An antibody Fv against urease subunit gamma

This site on urease subunit gamma from Acinetobacter baylyi mixes acidic side chains and exposed backbone with methionine, histidine and tyrosine, spread over helices and loops. An antibody has to cover the nonpolar surfaces while giving the polar groups new partners for the water they lose.

The target sequence is: MELNPTEKDKMLIFTAGLVAERRKARGLKLNYPEAVAFISAALLEGARDGMSVAELMHYGTTLLSKSDVMDGVAEMIAEVQVEATFPDGSKLVTVHQPIV

The starting Fv is: VH: EVQLLESGGGLVQPGGSLRLSCAASGFNFDAYAMSWVRQAPGKGLEWVSSINDNGERTYYADSVKGRFTISRDNSKNTLYLQMNSLRAEDTAVYYCARLLGKRSLVLFAMDVWGQGTTVTVSS VL: QAVLTQPASLSASPGASASLTCTLRSGDGAELESVYWYQQKPGSPPQYLLRYYSDSHKQQGSGVPSRFSGSKDASANAGILLISGLQSEDEADYYCMILHDNAMVFGGGTKLTVL

In silico complex, binder last:
């Protein structure tokens, strides 16, 4: 199966997000790449479910608490950004300070 | 069965304080984000504040930032709005509303509303 | 910042259709995305009607008749609530709402009169 670079990036995000989700379910605190992947995958899934950019920017702030991540990770993530497809075109979704 | 009941409204002087409560029943309160929406006499709806399901994220209209504080106690199934430095323009019926949960495509639809509690700010 | 404009009033006959508009203007030039609609009858709290983003991404409120539907006019940056087969109980105030910058923004409302 041949994927272009964009398709490969989205598959990587989904796979990494599944790993992060599984680790969180086991009670592990997420590290930096796991937290980013968890949020990014949720945003891509939300876009496929029909959420708008404004709705996803809000939703992305509700996904992880500081207690879900390793010490310092919340402060390391100033923003998470993904490109997703919407009924009116491809758009960037940027979630600022997603973990408090 | 699903109900929201506001209380704590009343008459208060400008500069005064008031605390509104919203008692929830008939659903799993800690699974839902909540909002306060107000309506001045003869006027339209104005969003005041929202809080997510676990209380970690709060949002405020510019008109109330710094004066109002939204909070919730999930063990008591109760939403609160602390209103400080009240002004005449805060006079309104205050509604408590439930937003649809995270598992719905319409996260920001306010699908259940209370009957409202009246706040009057007057000398 | 973001403002939703609705006509203050609209009249229509029983059995006819009413088309209620909700136009978004903002300083950042934001395009209308999801639009939420609410109905309010005198002396009662509002009731959720429906959400419309696109024909493939829309949601009807619980118990809301299918004669209520949403659409958009992209050229006008406006949401539209269509009420077909108007009944006397449809006489109410109608509000649109959007999410903008983590704030919920309501339109000023339209009073629909069914004559």
């Amino acid at each position: 199966m041949e994927l272009n670079p964009t398709e490969k990036d989205k598959m990587l995000i989904f796979t990494a997000g599944l790993v992060a989700e599984r680790r969180k379910a086991r009670g592990l605190k997420l590290n930096y790449p796991e937290a980013v992947a968890f949020i990014s995958a949720a945003l891509l899934e939300g876009a496929r479910d029909g959420m708008s950019v404004a709705e996803l920017m809000h939703y992305g702030t509700t996904l992880l608490s500081k207690s879900d991540v390793m010490d310092g990770v919340a402060e390391m993530i100033a923003e998470v950004q993904v490109e997703a497809t919407f009924p009116d075109g491809s758009k960037l979704v940027t979630v600022h300070q997603p973990i408090v | 069965e699903v109900q929201l009941l506001e209380s704590g409204g009343g008459l208060v002087q400008p500069g005064g304080s008031l605390r509104l409560s919203c008692a929830a029943s008939g659903f799993n309160f800690d699974a839902y984000a909540m909002s306060w929406v107000r309506q001045a006499p003869g006027k339209g709806l104005e969003w005041v504040s929202s809080i997510n399901d676990n209380g970690e994220r709060t949002y405020y209209a510019d008109s109330v930032k710094g004066r109002f504080t939204i909070s919730r106690d999930n063990s008591k199934n109760t939403l609160y709005l602390q209103m400080n430095s009240l002004r005449a323009e805060d006079t309104a019926v205050y509604y408590c509303a439930r937003l649809l949960g995270k598992r719905s495509l319409v996260l920001f639809a306010m699908d259940v509303w209370g009957q409202g509690t009246t706040v009057t700010v007057s000398s | 910042q973001a403002v939703l404009t609705q006509p203050a009033s609209l009249s229509a006959s029983p059995g006819a259709s009413a088309s209620l508009t909700c136009t978004l203007r903002s300083g950042d030039g934001a395009e209308l995305e999801s639009v939420y609609w609410y109905q309010q009858k005198p002396g009662s709290p509002p009731q959720y009607l429906l959400r419309y983003y696109s024909d493939s991404h829309k949601q009807q409120g619980s118990g809301v008749p299918s004669r209520f539907s949403g659409s958009k006019d992209a050229s006008a940056n406006a949401g539209i609530l269509l009420i077909s087969g108007l009944q006397s109980e449809d006489e109410a105030d109608y509000y649109c709402m959007i999410l903008h910058d983590n704030a919920m923004v309501f339109g000023g409302g339209t009073k629909l009169t069914v004559l």

The structures and outcomes here come from a structural model, so they are plausible predictions that no experiment has verified. Numbering is sequential along each chain, without an antibody scheme. Each step modifies the parent, meaning the best design so far.

Light-chain Met104→Trp is predicted to improve binding. In CDR-L3, the methionine has no stable contact with the target, whereas the tryptophan lies against target His58. The broad indole presumably repays the loss of a hydrogen bond between light-chain Tyr53 and target Asp88. The replacement is kept.

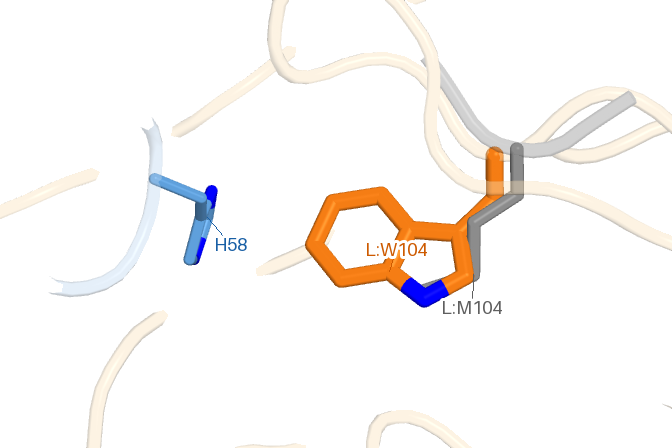
Light-chain Met104→Trp beside target His58, with the old side chain gray, the new one orange and the target blue. In every panel, a dashed line is a polar contact in that particular model; a bond that most other predictions lack is treated as absent in the text.

Light-chain Arg51→His with Ser54→Tyr makes predicted binding no different, so the parent stays. Framework Arg51 gives up a salt bridge to target Glu55 and a hydrogen bond to the target Gly50 backbone. In CDR-L2, the new tyrosine covers target Pro87 and hydrogen-bonds to Asp88, which may compensate.

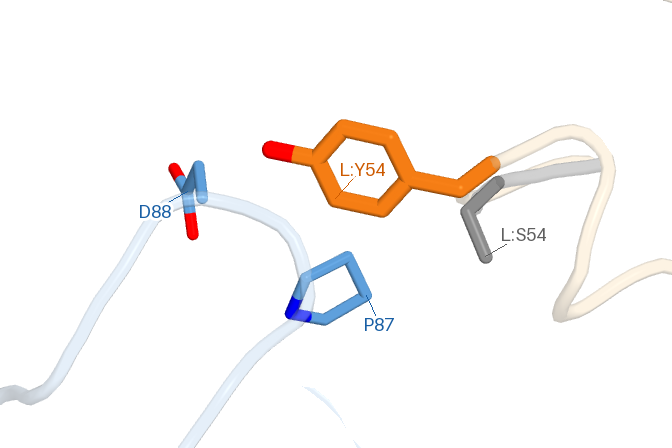
Light-chain Ser54→Tyr with target Pro87 and Asp88.

Heavy-chain Glu56→Gly with light-chain Tyr53→Leu seems binding-neutral in the model, and neither is kept. The glutamate, in CDR-H2, only grazes the target. The leucine retains target Ser52 but loses the tyrosine's contacts with Met51 and Pro87, perhaps offset by a new salt bridge from heavy-chain Arg103 to target Glu45.

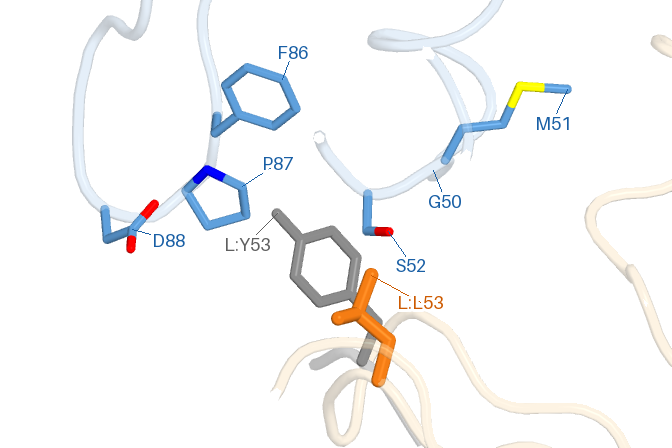
Light-chain Tyr53→Leu with target Met51, Ser52 and Pro87.

If heavy-chain Tyr59→Gln and Val106→Glu are tested together, they should come out level with the parent. The CDR-H2 tyrosine rests on target His58 and hydrogen-bonds to Thr61, while glutamine merely brushes His58. In CDR-H3, glutamate loses the valine's contact with target Met51. The contacts do not explain why these losses are tolerated, and the parent stands.

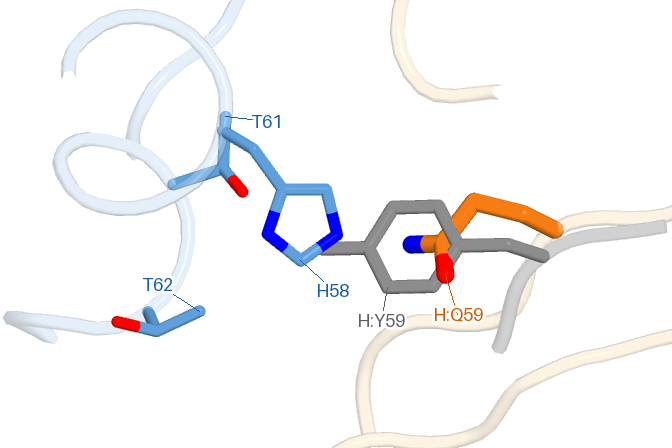
Heavy-chain Tyr59→Gln with target His58, Thr61 and Thr62.

Compared with the parent, heavy-chain Asn52→Thr, Glu56→Gly and Lys102→Pro produce tighter predicted binding. The threonine, in CDR-H2, meets target Thr62 where asparagine has no lasting contact. The glycine remains peripheral, and the proline has no settled contact, though it may stiffen CDR-H3. All three are carried forward, and their contributions cannot be separated.

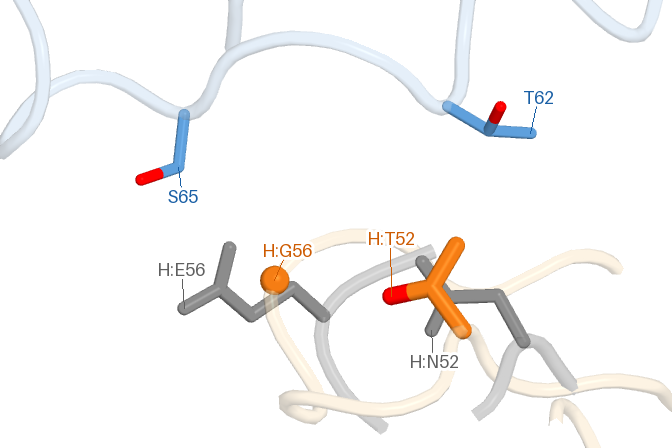
Heavy-chain Glu56→Gly and Asn52→Thr with target Thr62 and Ser65.

Heavy-chain Ala33→Glu with light-chain Trp104→Phe neither helps nor hurts computed binding. The glutamate reaches from CDR-H1 to form a new hydrogen bond with target His58, while the smaller phenylalanine ring nearly lets go of that same histidine. Gain and loss may cancel, and the pair is set aside.

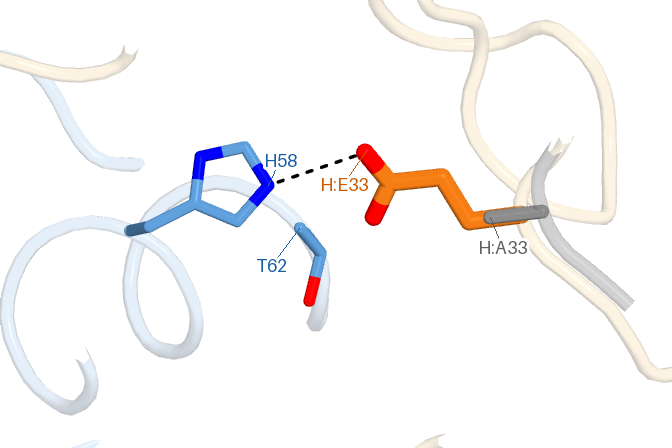
Heavy-chain Ala33→Glu with target His58 and Thr62.

Heavy-chain Leu105→Pro with light-chain Tyr53→Leu and His57→Tyr probably makes no difference to modelled binding. The proline loses target Asp49, and Leu53 keeps only target Ser52. Tyr57, however, extends beyond the histidine's contact with target Gly50 to reach Asp49, Pro87 and the Arg48 backbone. This looks like an even trade, and the parent is unchanged.

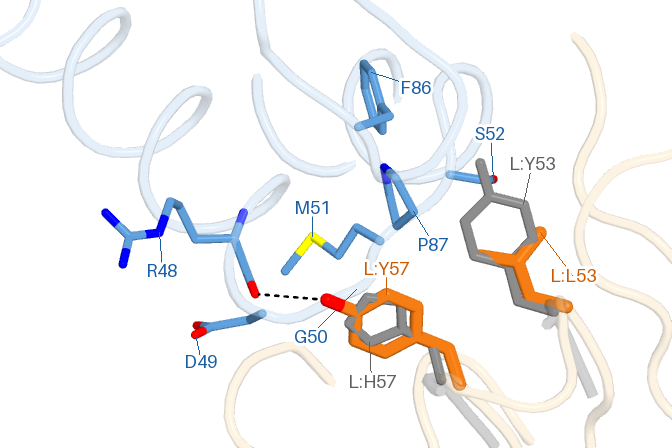
Light-chain Tyr53→Leu and His57→Tyr with target Arg48 through Ser52 and Pro87.

Heavy-chain Leu107→Pro and Phe108→Leu, with light-chain Tyr53→Lys, make predicted binding weaker and are dropped. In CDR-H3, Phe108 spans target Glu55, His58 and Tyr59, but leucine reaches only His58, and position 107 shifts from target Met51 to Glu55. The lysine loses target Pro87, and light-chain Glu33 loses its hydrogen bond to target Ser52. Reduced aromatic coverage is a plausible cause, though no replacement is isolated.

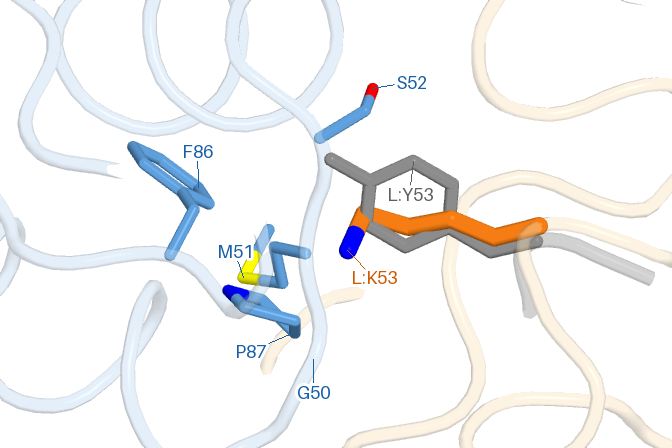
Light-chain Tyr53→Lys with target Gly50, Met51, Ser52 and Pro87.

Light-chain Glu33→Leu seems to hurt modelled binding severely and is discarded. This CDR-L1 glutamate hydrogen-bonds to target Ser52 and the backbone of Val53 and Ala54, apparently capping the start of a helix, where free amide groups welcome a carboxylate. Leucine cannot accept those bonds, and the model finds no reliable placement for the variant.

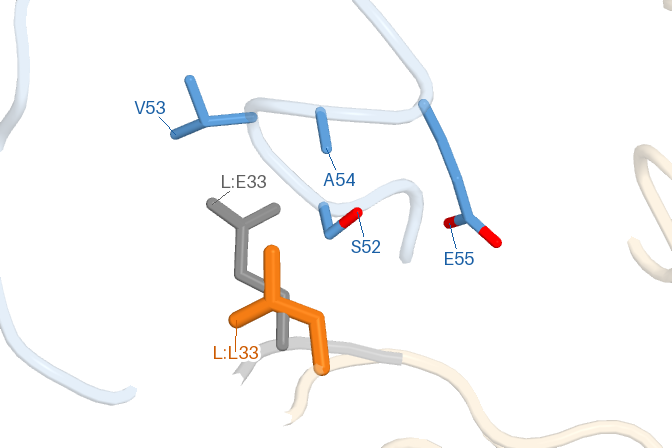
Light-chain Glu33→Leu with target Ser52, Val53, Ala54 and Glu55.

If tested, heavy-chain Leu105→His with light-chain Arg51→Leu and His57→Thr should come out behind the parent, which is retained. The threonine still touches target Gly50, but His105 loses target Asp49, and Leu51 loses the bonds to target Glu55 and Gly50. Removing the arginine may cost more here because there is no light-chain Tyr54 to compensate, although the other replacements could contribute.

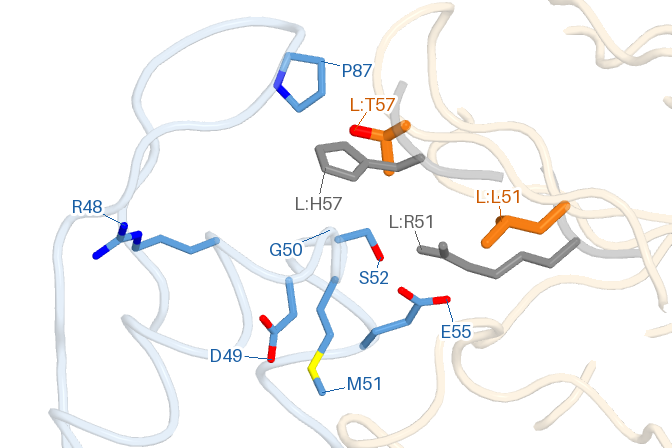
Light-chain His57→Thr and Arg51→Leu with target Asp49, Gly50, Glu55 and Pro87.

Against the parent, heavy-chain Tyr59→Ser produces looser predicted binding and is not kept. Both the packing against target His58 and the hydrogen bond to Thr61 disappear. Since the earlier glutamine variant holds level, the ring may be dispensable in some settings, with serine simply too short to reach.

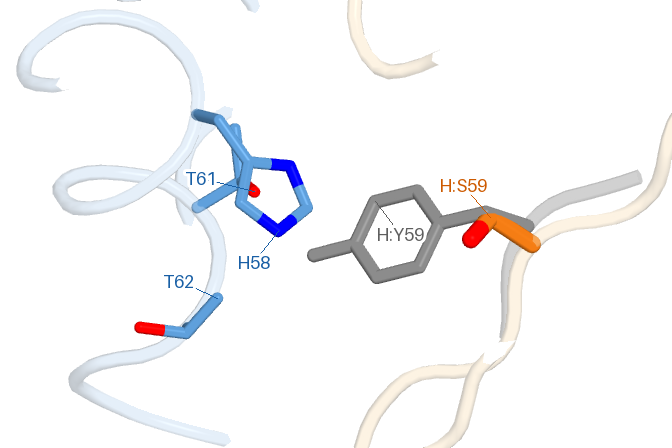
Heavy-chain Tyr59→Ser with target His58, Thr61 and Thr62.

Heavy-chain Ala33→Glu with Leu107→Pro helps computed binding slightly, and both are kept. The proline preserves the leucine's contact with target Met51. The glutamate adds packing and a hydrogen bond at target His58, this time with light-chain Trp104 still present. Fuller enclosure of the histidine could explain the small gain, but neither replacement is tried alone.

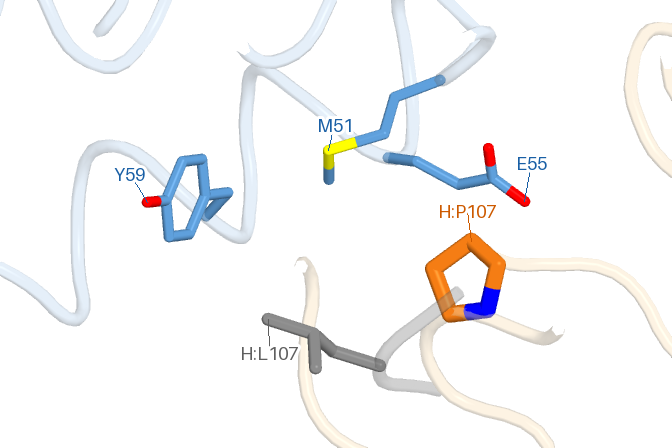
Heavy-chain Leu107→Pro with target Met51, Glu55 and Tyr59.

Heavy-chain Glu33→Ala with light-chain Leu99→Phe is predicted to impair binding greatly, so the parent stays. The variant cannot be placed on the target with confidence. Alanine forfeits the bond to target His58, but earlier parents manage without that bond. Suspicion therefore falls on CDR-L3, where Leu99 fits against target Glu55 and His58 and a phenyl ring may be too bulky.

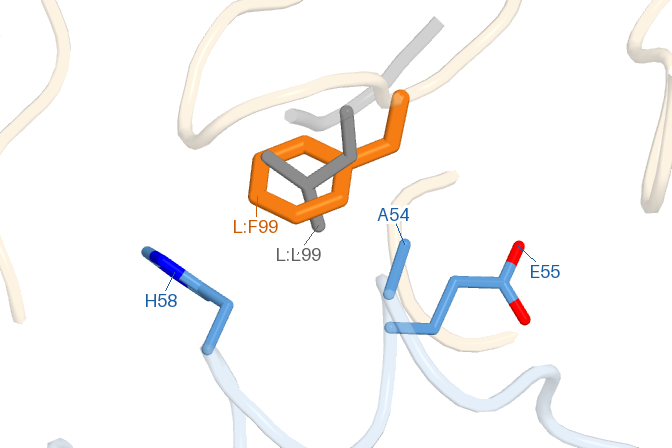
Light-chain Leu99→Phe with target Ala54, Glu55 and His58.

Heavy-chain Pro102→Val, Pro107→Asp and Phe108→Met make predicted binding weaker and are not adopted. In this parent all three positions touch target Met51, and Pro102 also meets target Tyr59. Valine and aspartate hold no steady contact, while the new methionine keeps target Glu55, His58 and Tyr59 but misses Met51. The likely cost is the loss of nonpolar cover there.

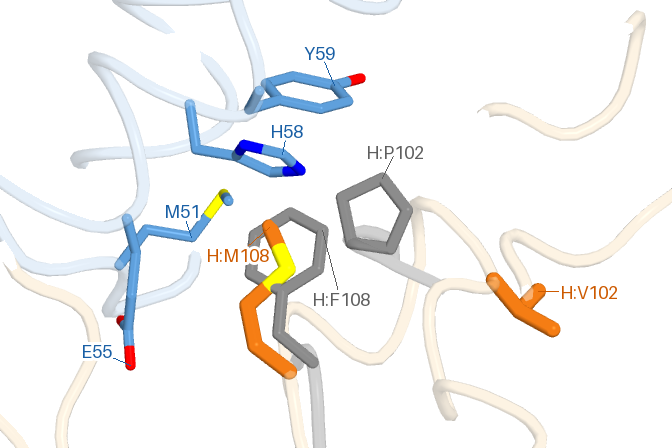
Heavy-chain Phe108→Met and Pro102→Val with target Met51, Glu55, His58 and Tyr59.

The best design overall carries heavy-chain Ala33→Glu, Asn52→Thr, Glu56→Gly, Lys102→Pro and Leu107→Pro, plus light-chain Met104→Trp. It is predicted to bind far better than the starting Fv, with a confidently modelled interface.

Its sequence is: VH: EVQLLESGGGLVQPGGSLRLSCAASGFNFDAYEMSWVRQAPGKGLEWVSSITDNGGRTYYADSVKGRFTISRDNSKNTLYLQMNSLRAEDTAVYYCARLLGPRSLVPFAMDVWGQGTTVTVSS VL: QAVLTQPASLSASPGASASLTCTLRSGDGAELESVYWYQQKPGSPPQYLLRYYSDSHKQQGSGVPSRFSGSKDASANAGILLISGLQSEDEADYYCMILHDNAWVFGGGTKLTVL

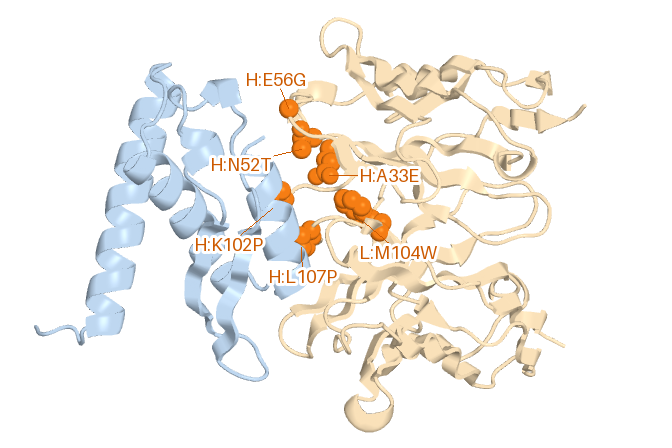
The final complex, with the target pale blue, the Fv pale orange and side chains that differ from the start as orange spheres.

The predictions favor a binder that surrounds target His58, using light-chain Trp104 and Leu99 and heavy-chain Tyr59 for packing, and heavy-chain Glu33 and light-chain Asn102 for hydrogen bonds. They favor nonpolar cover over target Met51 and Tyr59 from heavy-chain Pro102, Pro107 and Phe108, with a small heavy-chain Thr52 against target Thr62. The clearest polar preference is a carboxylate at light-chain position 33, facing the start of the target helix, while light-chain Arg51, Ser34 and Tyr36 satisfy target Glu55.

The model argues against a hydrophobic residue at light-chain 33 and a very short one at heavy-chain 59. Less certainly, because the evidence comes from combined replacements, it disfavors extra bulk at light-chain 99, uncompensated loss of light-chain Arg51, and adding charge to or thinning the nonpolar face of CDR-H3.